# Mutating an antibody Fv against FK506-binding protein 1

FK506-binding protein 1 is a peptidyl-prolyl isomerase. The site considered here is a largely aromatic pocket, rimmed by loops and several charged residues.

Target sequence: MGVTVENISAGDGKTFPQPGDSVTIHYVGTLLDGSKFDSSRDRGTPFVCRIGQGQVIRGWDEGVPQLSIGQKANLICTPDYAYGARGFPPVIPPNSTLKFEVELLKIN

Starting Fv: VH: QVQLVQSGAEVKKPGASVKVSCKAFGYTSTFYAMHWVRQAPGQGLEWVGWISMNKDETRYAQKFQGRVTMTRDTSISTAYMELSRLRSDDTAVYYCARIPNTVSLEGLAYWGQGTMVTVSS VL: DIQMTQSPSSVSASVGDRVTIACQASQSISSYLNWYQQRPGKAPQLLIYKASLLQSGVPSRFSGSGSGTDFTLTINSLQPEDFATYYCQQDNSEPLTFGGGTKLEIK

The predicted pose of the binder on its target:
């Protein structure tokens, strides 16, 4: 169903992002074969965006609001919730399912 | 903060080759493609192609196939574009550019300062 | 290849004016359209991505709209620093292609 959230470690269970909130996230992105295509941890700087507003792939816009502050989870995004038939060559092939290990560090 | 710094201006004769470098500062990851875009004086922007920094894979616009070679040296975070058999209409500013990450839907947000290549007889 | 056609090729306007620039793709590019501003002697700067989303730090007087084949960049209340050339660019498919540019000159 588009994006699947697999918990890795609990957050506070109380504080969830709302549409339009600024979120601060560390992530590691992999293809299903395990090959890494992106990582904010490798860059050493967390990623910041406004959630729920189309600034990021749909799997994040719908998956990240399900996390509370401090939570680590895998977001498993089907192609239509990621880059679809277009892909994002060379990094992401067409019709790729993407896995993101995310950690929600901060809201606003 | 990513910065892209390109090599200096070049003046070449027709038939020669030029190799432009683009060094990335601000991180050591290779999980991106470096794009090359050129602009002839007074003209618009034209995509040349890209090189994947981690897979040594390239894609060139058909117009440049057979004359352009893109390479990289990941140990110094540098991409190269070499254009051979130069002619006067290759005179342009050559830019390197890239997206900031693979999660945001942004286009080419990071650009080098450009390298002027002048081809004159 | 997807051809991108911009109009007008140039426009003269006064500070405070509203300016609209059109961009048309030869086939549908969904919403995968970016707008760049290029000031003289400088590299292009991303203004708008995914047809309508403002890049961080871009003033709200800039807006983008459209999908499919027809797209528009609008500048409300033109400022002196907006003197530049504007390019649309599709990233729906390779090769990436740019419009021919629209040069905005201040009267």
């Amino acid at each position: 169903m588009g994006v699947t959230v697999e918990n890795i470690s609990a957050g506070d269970g109380k504080t969830f992002p709302q549409p339009g909130d600024s979120v601060t996230i560390h992530y590691v992105g992999t293809l299903l074969d395990g090959s890494k295509f992106d990582s904010s941890r490798d860059r050493g700087t967390p990623f910041v965006c406004r959630i729920g507003q189309g600034q990021v792939i749909r799997g994040w816009d719908e998956g990240v609001p399900q996390l509370s502050i401090g939570q680590k989870a895998n977001l498993i995004c089907t192609p239509d919730y990621a880059y679809g038939a277009r892909g994002f060559p060379p990094v992401i092939p067409p019709n790729s399912t993407l896995k993101f290990e995310v950690e929600l560090l901060k809201i606003n | 903060q990513v910065q892209l710094v390109q090599s200096g201006a070049e003046v070449k004769k027709p038939g020669a080759s030029v190799k432009v470098s683009c060094k990335a500062f601000g991180y050591t990851s290779t999980f991106y493609a470096m794009h090359w875009v050129r602009q002839a004086p007074g003209q618009g922007l034209e995509w040349v192609g890209w090189i994947s920094m981690n897979k040594d894979e390239t894609r060139y616009a058909q117009k440049f196939q057979g004359r352009v070679t893109m390479t990289r040296d990941t140990s110094i975070s540098t991409a190269y574009m070499e254009l051979s058999r130069l002619r006067s209409d290759d005179t342009a500013v050559y830019y390197c550019a890239r997206i900031p990450n693979t999660v945001s839907l942004e286009g080419l947000a990071y650009w080098g300062q450009g390298t002027m290549v002048t081809v004159s007889s | 290849d997807i051809q991108m056609t911009q109009s007008p090729s140039s426009v003269s306007a006064s500070v405070g004016d509203r300016v609209t620039i059109a961009c048309q793709a030869s086939q549908s590019i969904s919403s995968y359209l970016n707008w760049y501003q290029q000031r003289p002697g400088k590299a292009p700067q991303l203004l708008i991505y995914k047809a309508s989303l403002l890049q961080s730090g871009v003033p709200s007087r800039f807006s983008g709209s459209g999908s499919g084949t027809d797209f528009t960049l609008t500048i409300n209340s033109l400022q002196p620093e907006d003197f530049a050339t504007y390019y649309c660019q599709q990233d729906n498919s390779e090769p990436l292609t740019f419009g021919g540019g629209t040069k905005l000159e201040i009267k």

Binder residues carry the prefix HC (heavy chain) or LC (light chain), and all others belong to the target. Numbering is sequential along each chain. Each trial mutates the parent sequence, meaning the best design so far. However plausible, the structures and binding effects are computed, not measured.

## Trial 1: HC T102M

HC T102, in CDR-H3, contacts F37, F88 and V91 and hydrogen-bonds to D38 and Y83. Methionine is expected to strengthen binding greatly, and it enters the parent sequence. It gives up a side-chain hydrogen bond to D38 but keeps the backbone bonds and adds packing against Y83 and I92, probably filling this hydrophobic recess better.

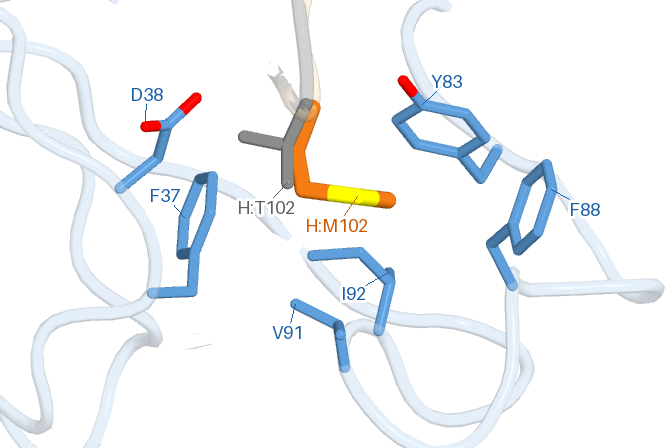
HC T102M is shown with the old side chain gray, the new one orange, and target residues including Y83 and I92 blue. These views use one predicted model apiece and draw its polar contacts as dashes; the discussion ignores those that don't recur across predictions.

## Trial 2: LC N92D

LC N92, in CDR-L3, only grazes R86. The aspartate variant and the parent sequence are predicted to bind about equally, so the parent stays. Aspartate remains peripheral, apparently gaining little from the opposite charge.

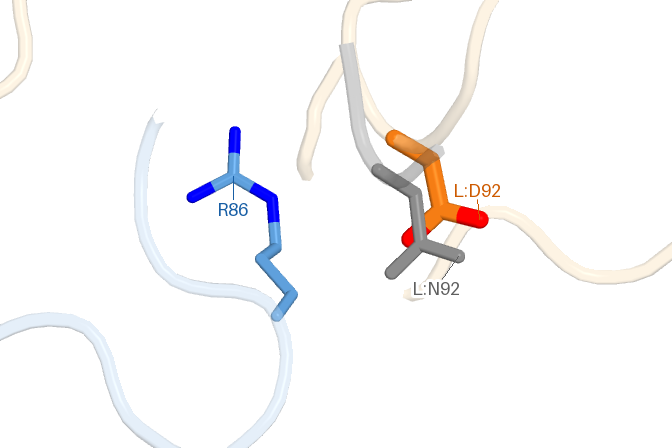
LC N92D is shown beside R86.

## Trial 3: HC W50M and HC M102L

HC W50, in CDR-H2, rests on P89 and P90, while HC M102 occupies the recess. Modelled engagement falls sharply with these mutations. HC M50 loses P89, HC L102 loses its Y83 packing, and HC A33 leaves P90. Poorer packing at either site could be responsible.

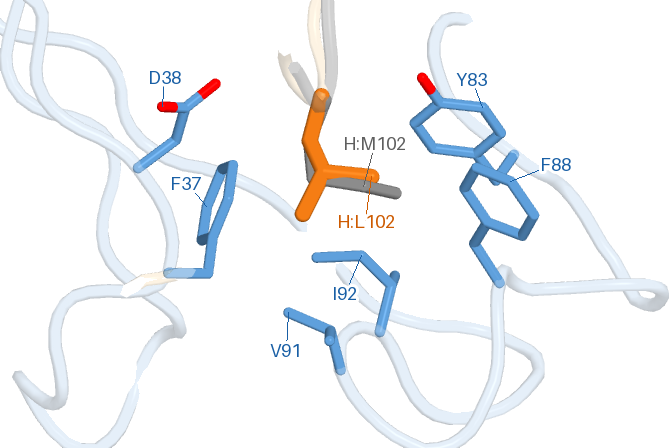
HC M102L is shown with F37, Y83 and F88.

## Trial 4: HC I99V and LC L53I

HC I99, in CDR-H3, contacts F88, and LC L53, in CDR-L2, skims Q53, G54 and Q55. The substitutions are roughly neutral for predicted affinity and are not kept. Valine retains F88, while LC I53 settles against G54 and Q55, a gain perhaps offset by lost packing between HC M102 and Y83.

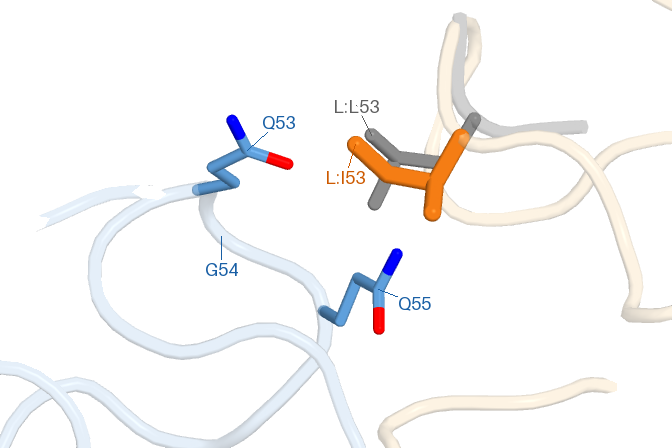
LC L53I is shown with Q53, G54 and Q55.

## Trial 5: HC Y27R and HC S104T

HC Y27, in CDR-H1, lies against R43, and HC S104, in CDR-H3, against F47. The pair is expected to weaken binding greatly. Although HC R27 hydrogen-bonds to the D42 backbone, contacts with P89, P90 and F100 are lost elsewhere. New polar bonds seemingly cannot repay that packing.

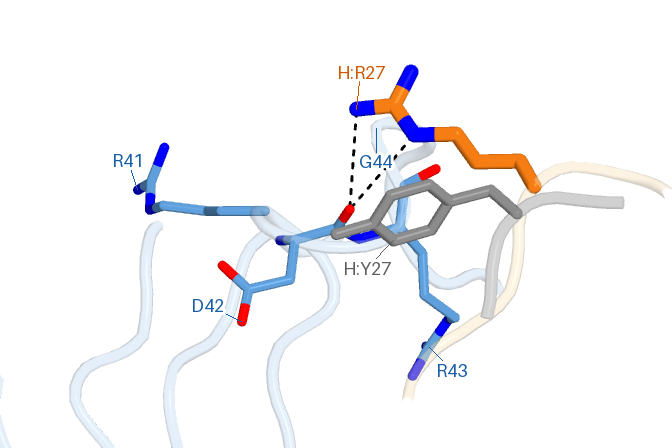
HC Y27R is shown near D42 and R43.

## Trial 6: HC P100D and LC N92Y

HC P100 makes no consistent target contact, and LC N92 lies at the fringe of R86. Against the parent sequence, this variant is predicted to bind far more weakly. Both new residues scarcely reach the target, so contacts offer no explanation. Proline may help shape CDR-H3.

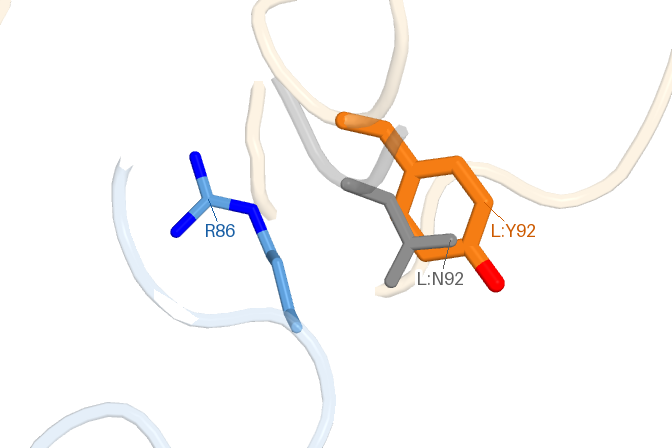
LC N92Y is shown beside R86.

## Trial 7: HC F31W

HC F31, in CDR-H1, sits against K36 and F37. With tryptophan, modelled engagement is comparable, and the parent sequence stands. The larger ring also reaches D38, S39 and D42, suggesting that covering this polar rim adds little.

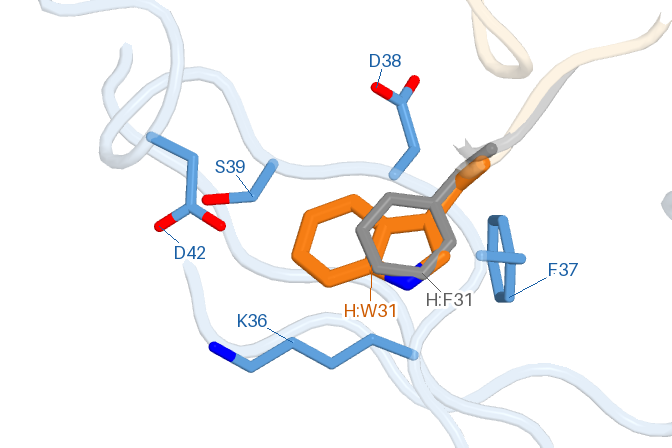
HC F31W is shown with K36, F37, D38, S39 and D42.

## Trial 8: HC S52Y and HC N101R

HC S52, in CDR-H2, touches P90, while HC N101 brushes target Y27, D38, R43 and F47. The substitutions reduce predicted affinity. Tyrosine adds V91, but arginine approaches R43, and its CDR-H3 neighbours lose packing against V56, Y83 and I92. Charge repulsion may unsettle the loop.

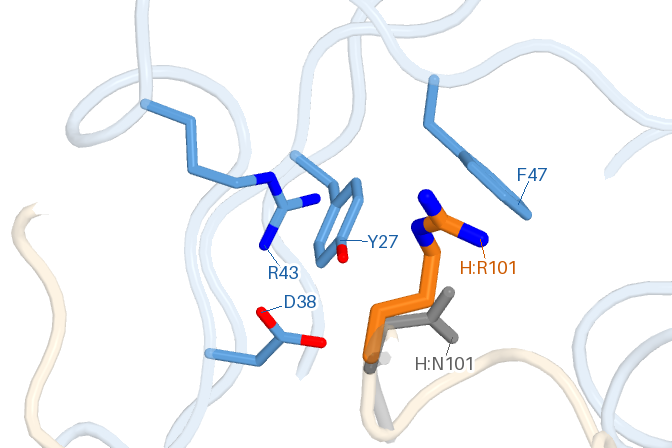
HC N101R is shown with D38, R43 and F47.

## Trial 9: HC I99R

HC I99 offers F88 a nonpolar surface. Arginine here is expected to weaken binding greatly. It still contacts F88 but brings positive charge close to R86, which probably repels it.

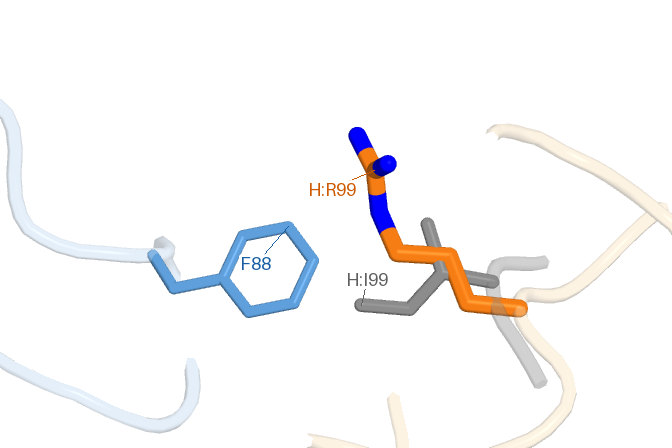
HC I99R is shown beside F88.

## Trial 10: HC Y27W and LC D91Y

HC Y27 contacts R43, and LC D91, in CDR-L3, forms a salt bridge with R86. The variant is predicted to bind more weakly than the parent sequence. Tryptophan retains R43, while tyrosine keeps a backbone hydrogen bond to R86 and gains F88. The missing salt bridge is the likeliest cost.

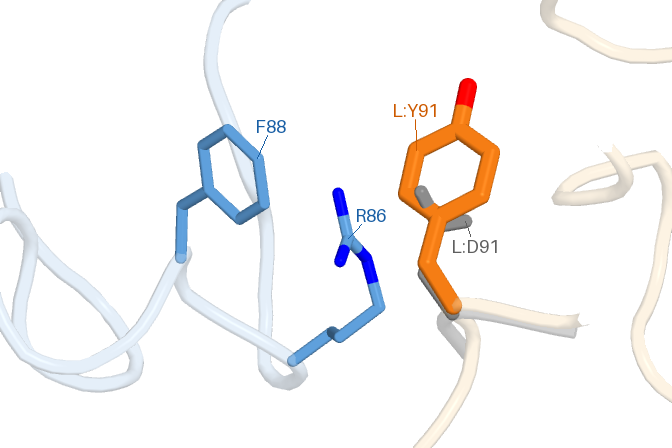
LC D91Y is shown with R86 and F88.

## Trial 11: HC V103L

HC V103 sits in the pocket among target Y27, F47, V56, W60 and F100, its backbone hydrogen-bonded to that of I57. With leucine, modelled engagement is greatly reduced. The I57 bond and V56 contact disappear, and HC M102 loses packing, suggesting that the longer side chain displaces the loop.

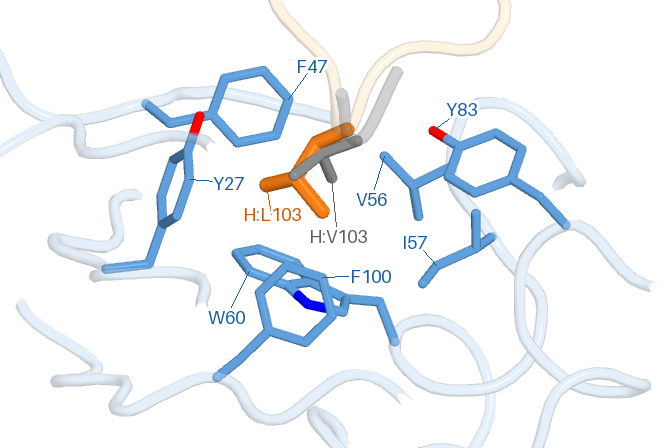
HC V103L is shown with V56, I57, W60 and F100.

## Trial 12: HC A33V and HC S52D

HC A33, in CDR-H1, and HC S52 both meet P90. The substitutions lower predicted affinity. Valine holds that contact but aspartate largely withdraws, HC W50 loses P89, and the R86 salt bridge breaks. Added bulk or charge may suit this nonpolar loop poorly.

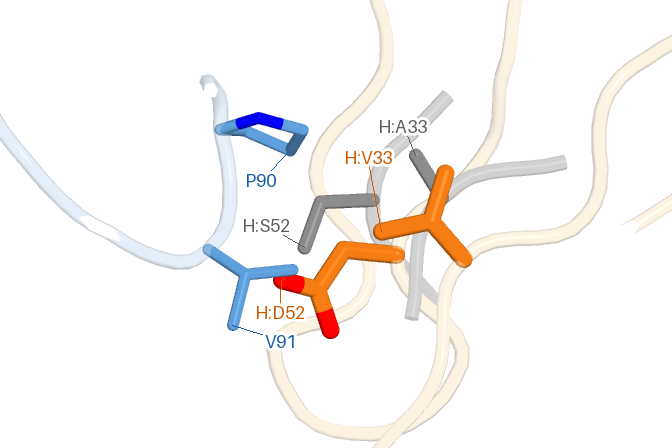
HC A33V and HC S52D are shown with P90 and V91.

## Trial 13: HC M102V and HC V103L

HC M102 and HC V103 fill the recess and pocket, respectively. These mutations are expected to weaken binding greatly. HC V102 loses F37, D38 and I92, and HC L103 again lacks the I57 backbone bond. Given trial 11, leucine alone might account for the loss.

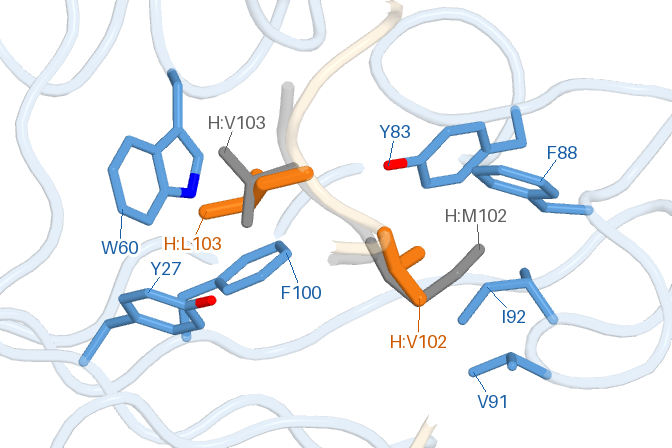
HC M102V and HC V103L are shown with W60, Y83 and F88.

## Trial 14: HC N101I and HC L105M

HC N101 makes only glancing contacts, whereas HC L105, also in CDR-H3, lies against V56, I57 and Y83. Relative to the parent sequence, the variant's predicted binding is far weaker. Isoleucine engages R43 and F47, but neither HC M105 nor HC M102 packs against Y83, which may reflect a shifted loop.

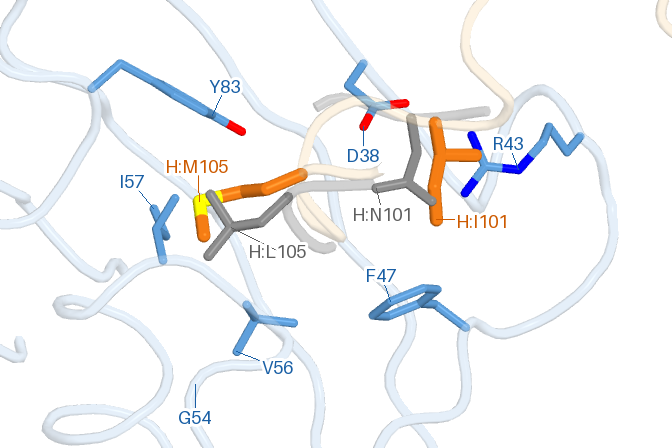
HC N101I and HC L105M are shown with R43, F47, V56 and Y83.

## Trial 15: HC M102L and HC S104E

HC M102 spans the recess from F37 to I92, and HC S104 adjoins F47. Modelled engagement drops steeply with this pair. Leucine loses packing against D38 and Y83, while glutamate places a charge beside the F47 ring. Either could be costly.

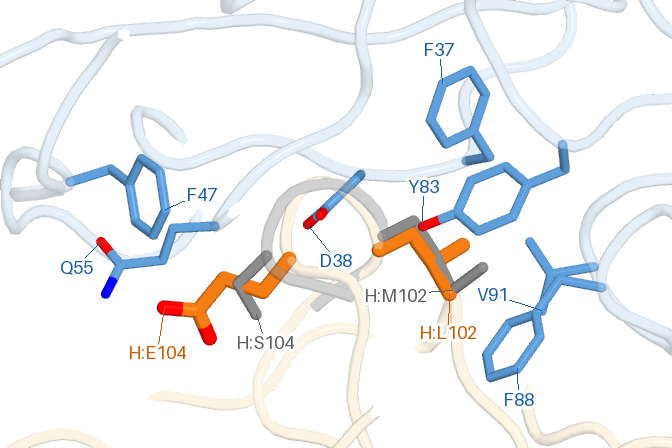
HC M102L and HC S104E are shown with D38, F47 and Y83.

## Trial 16: HC S52Y and LC L53N

HC S52 contacts P90, and LC L53 hardly reaches the loop around G54. The substitutions enhance predicted affinity, and both join the parent sequence. Tyrosine covers P90 and V91, while asparagine hydrogen-bonds to the G54 backbone and, with LC Y49, contacts Q55. Each plausibly matches its local surface, although neither is tested alone.

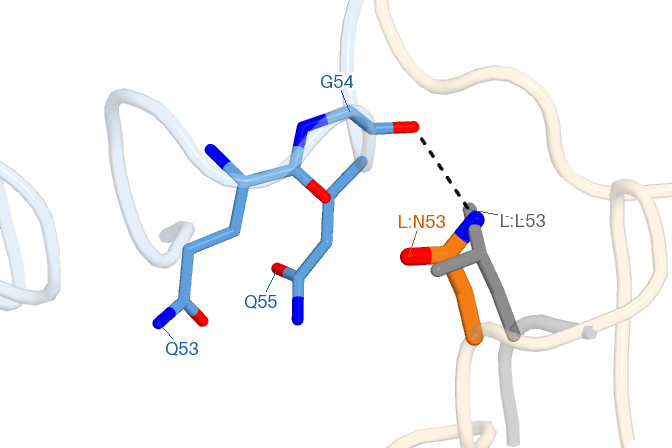
LC L53N is shown with Q53, G54 and Q55.

## Trial 17: HC F31N and HC M102V

HC F31 contacts K36 and shares F37 with HC M102. The pair is expected to weaken binding greatly. Asparagine hydrogen-bonds to the K36 backbone and valine retains methionine's partners, so the contacts do not explain the decline. Smaller side chains may simply bury less nonpolar surface.

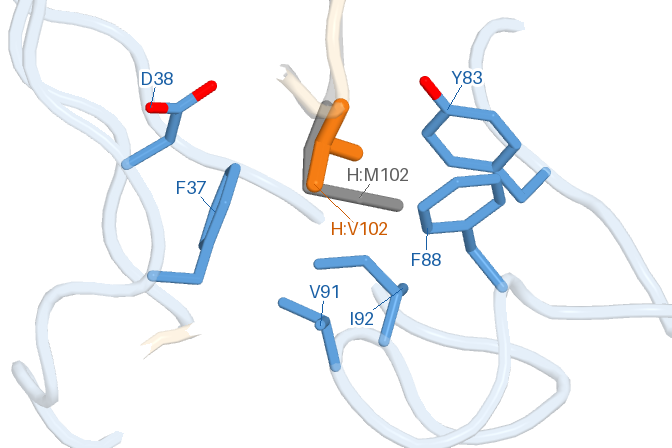
HC M102V is shown with F37, Y83 and I92.

## Trial 18: HC I99V and HC L105F

HC I99 contacts F88, while HC L105 now rests on Q55 and V56, with a backbone hydrogen bond to Q55. The variant is predicted to bind more tightly than the parent sequence and replaces it. Valine retains F88, and phenylalanine keeps the Q55 bond while packing against V56, I57 and Y83. The ring may fit this hydrophobic wall better, though its contribution is not isolated.

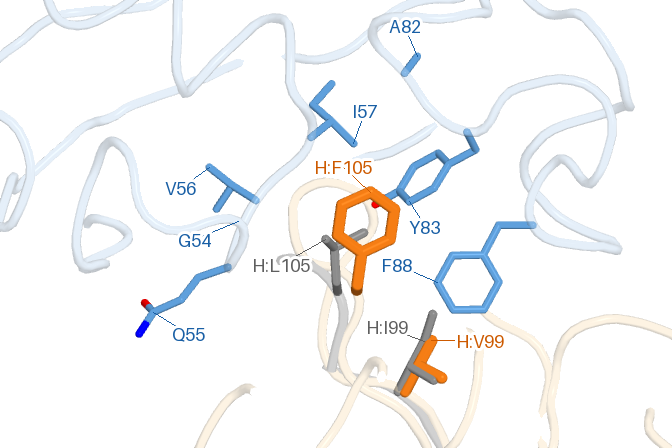
HC I99V and HC L105F are shown with V56, I57, Y83 and F88.

## The resulting design

The best design combines HC S52Y, HC I99V, HC T102M, HC L105F and LC L53N, and is predicted to bind far better than the starting Fv.

Final Fv: VH: QVQLVQSGAEVKKPGASVKVSCKAFGYTSTFYAMHWVRQAPGQGLEWVGWIYMNKDETRYAQKFQGRVTMTRDTSISTAYMELSRLRSDDTAVYYCARVPNMVSFEGLAYWGQGTMVTVSS VL: DIQMTQSPSSVSASVGDRVTIACQASQSISSYLNWYQQRPGKAPQLLIYKASNLQSGVPSRFSGSGSGTDFTLTINSLQPEDFATYYCQQDNSEPLTFGGGTKLEIK

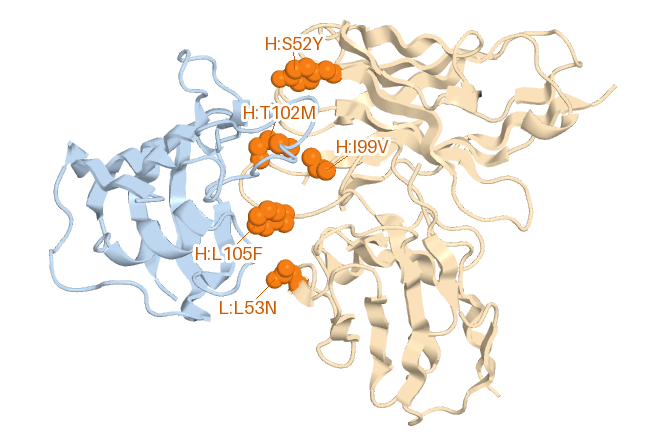
The final complex is shown with the target pale blue, the binder pale orange and the mutated side chains as orange spheres.

## What the target wants from a binder

The predictions favor a hydrophobic CDR-H3 of closely matched shape: flexible methionine at HC 102, compact valine at HC 103, and phenylalanine at HC 105 alongside valine at HC 99. Backbone hydrogen bonds to D38, Q55, I57 and Y83 anchor this loop. At the rim, they favor aromatic residues at HC 31 against F37 and at HC 50 and HC 52 against P90, asparagine at LC 53 beside G54, and aspartate at LC 91 opposite R86, though these preferences rest mostly on paired mutations.

They disfavor leucine at HC 103 and positive charge near R86. Less certainly, they also disfavor positive charge near R43, leucine or valine at HC 102, and replacement of HC P100 or HC S104. Additional rim contacts alone do not guarantee better predicted binding.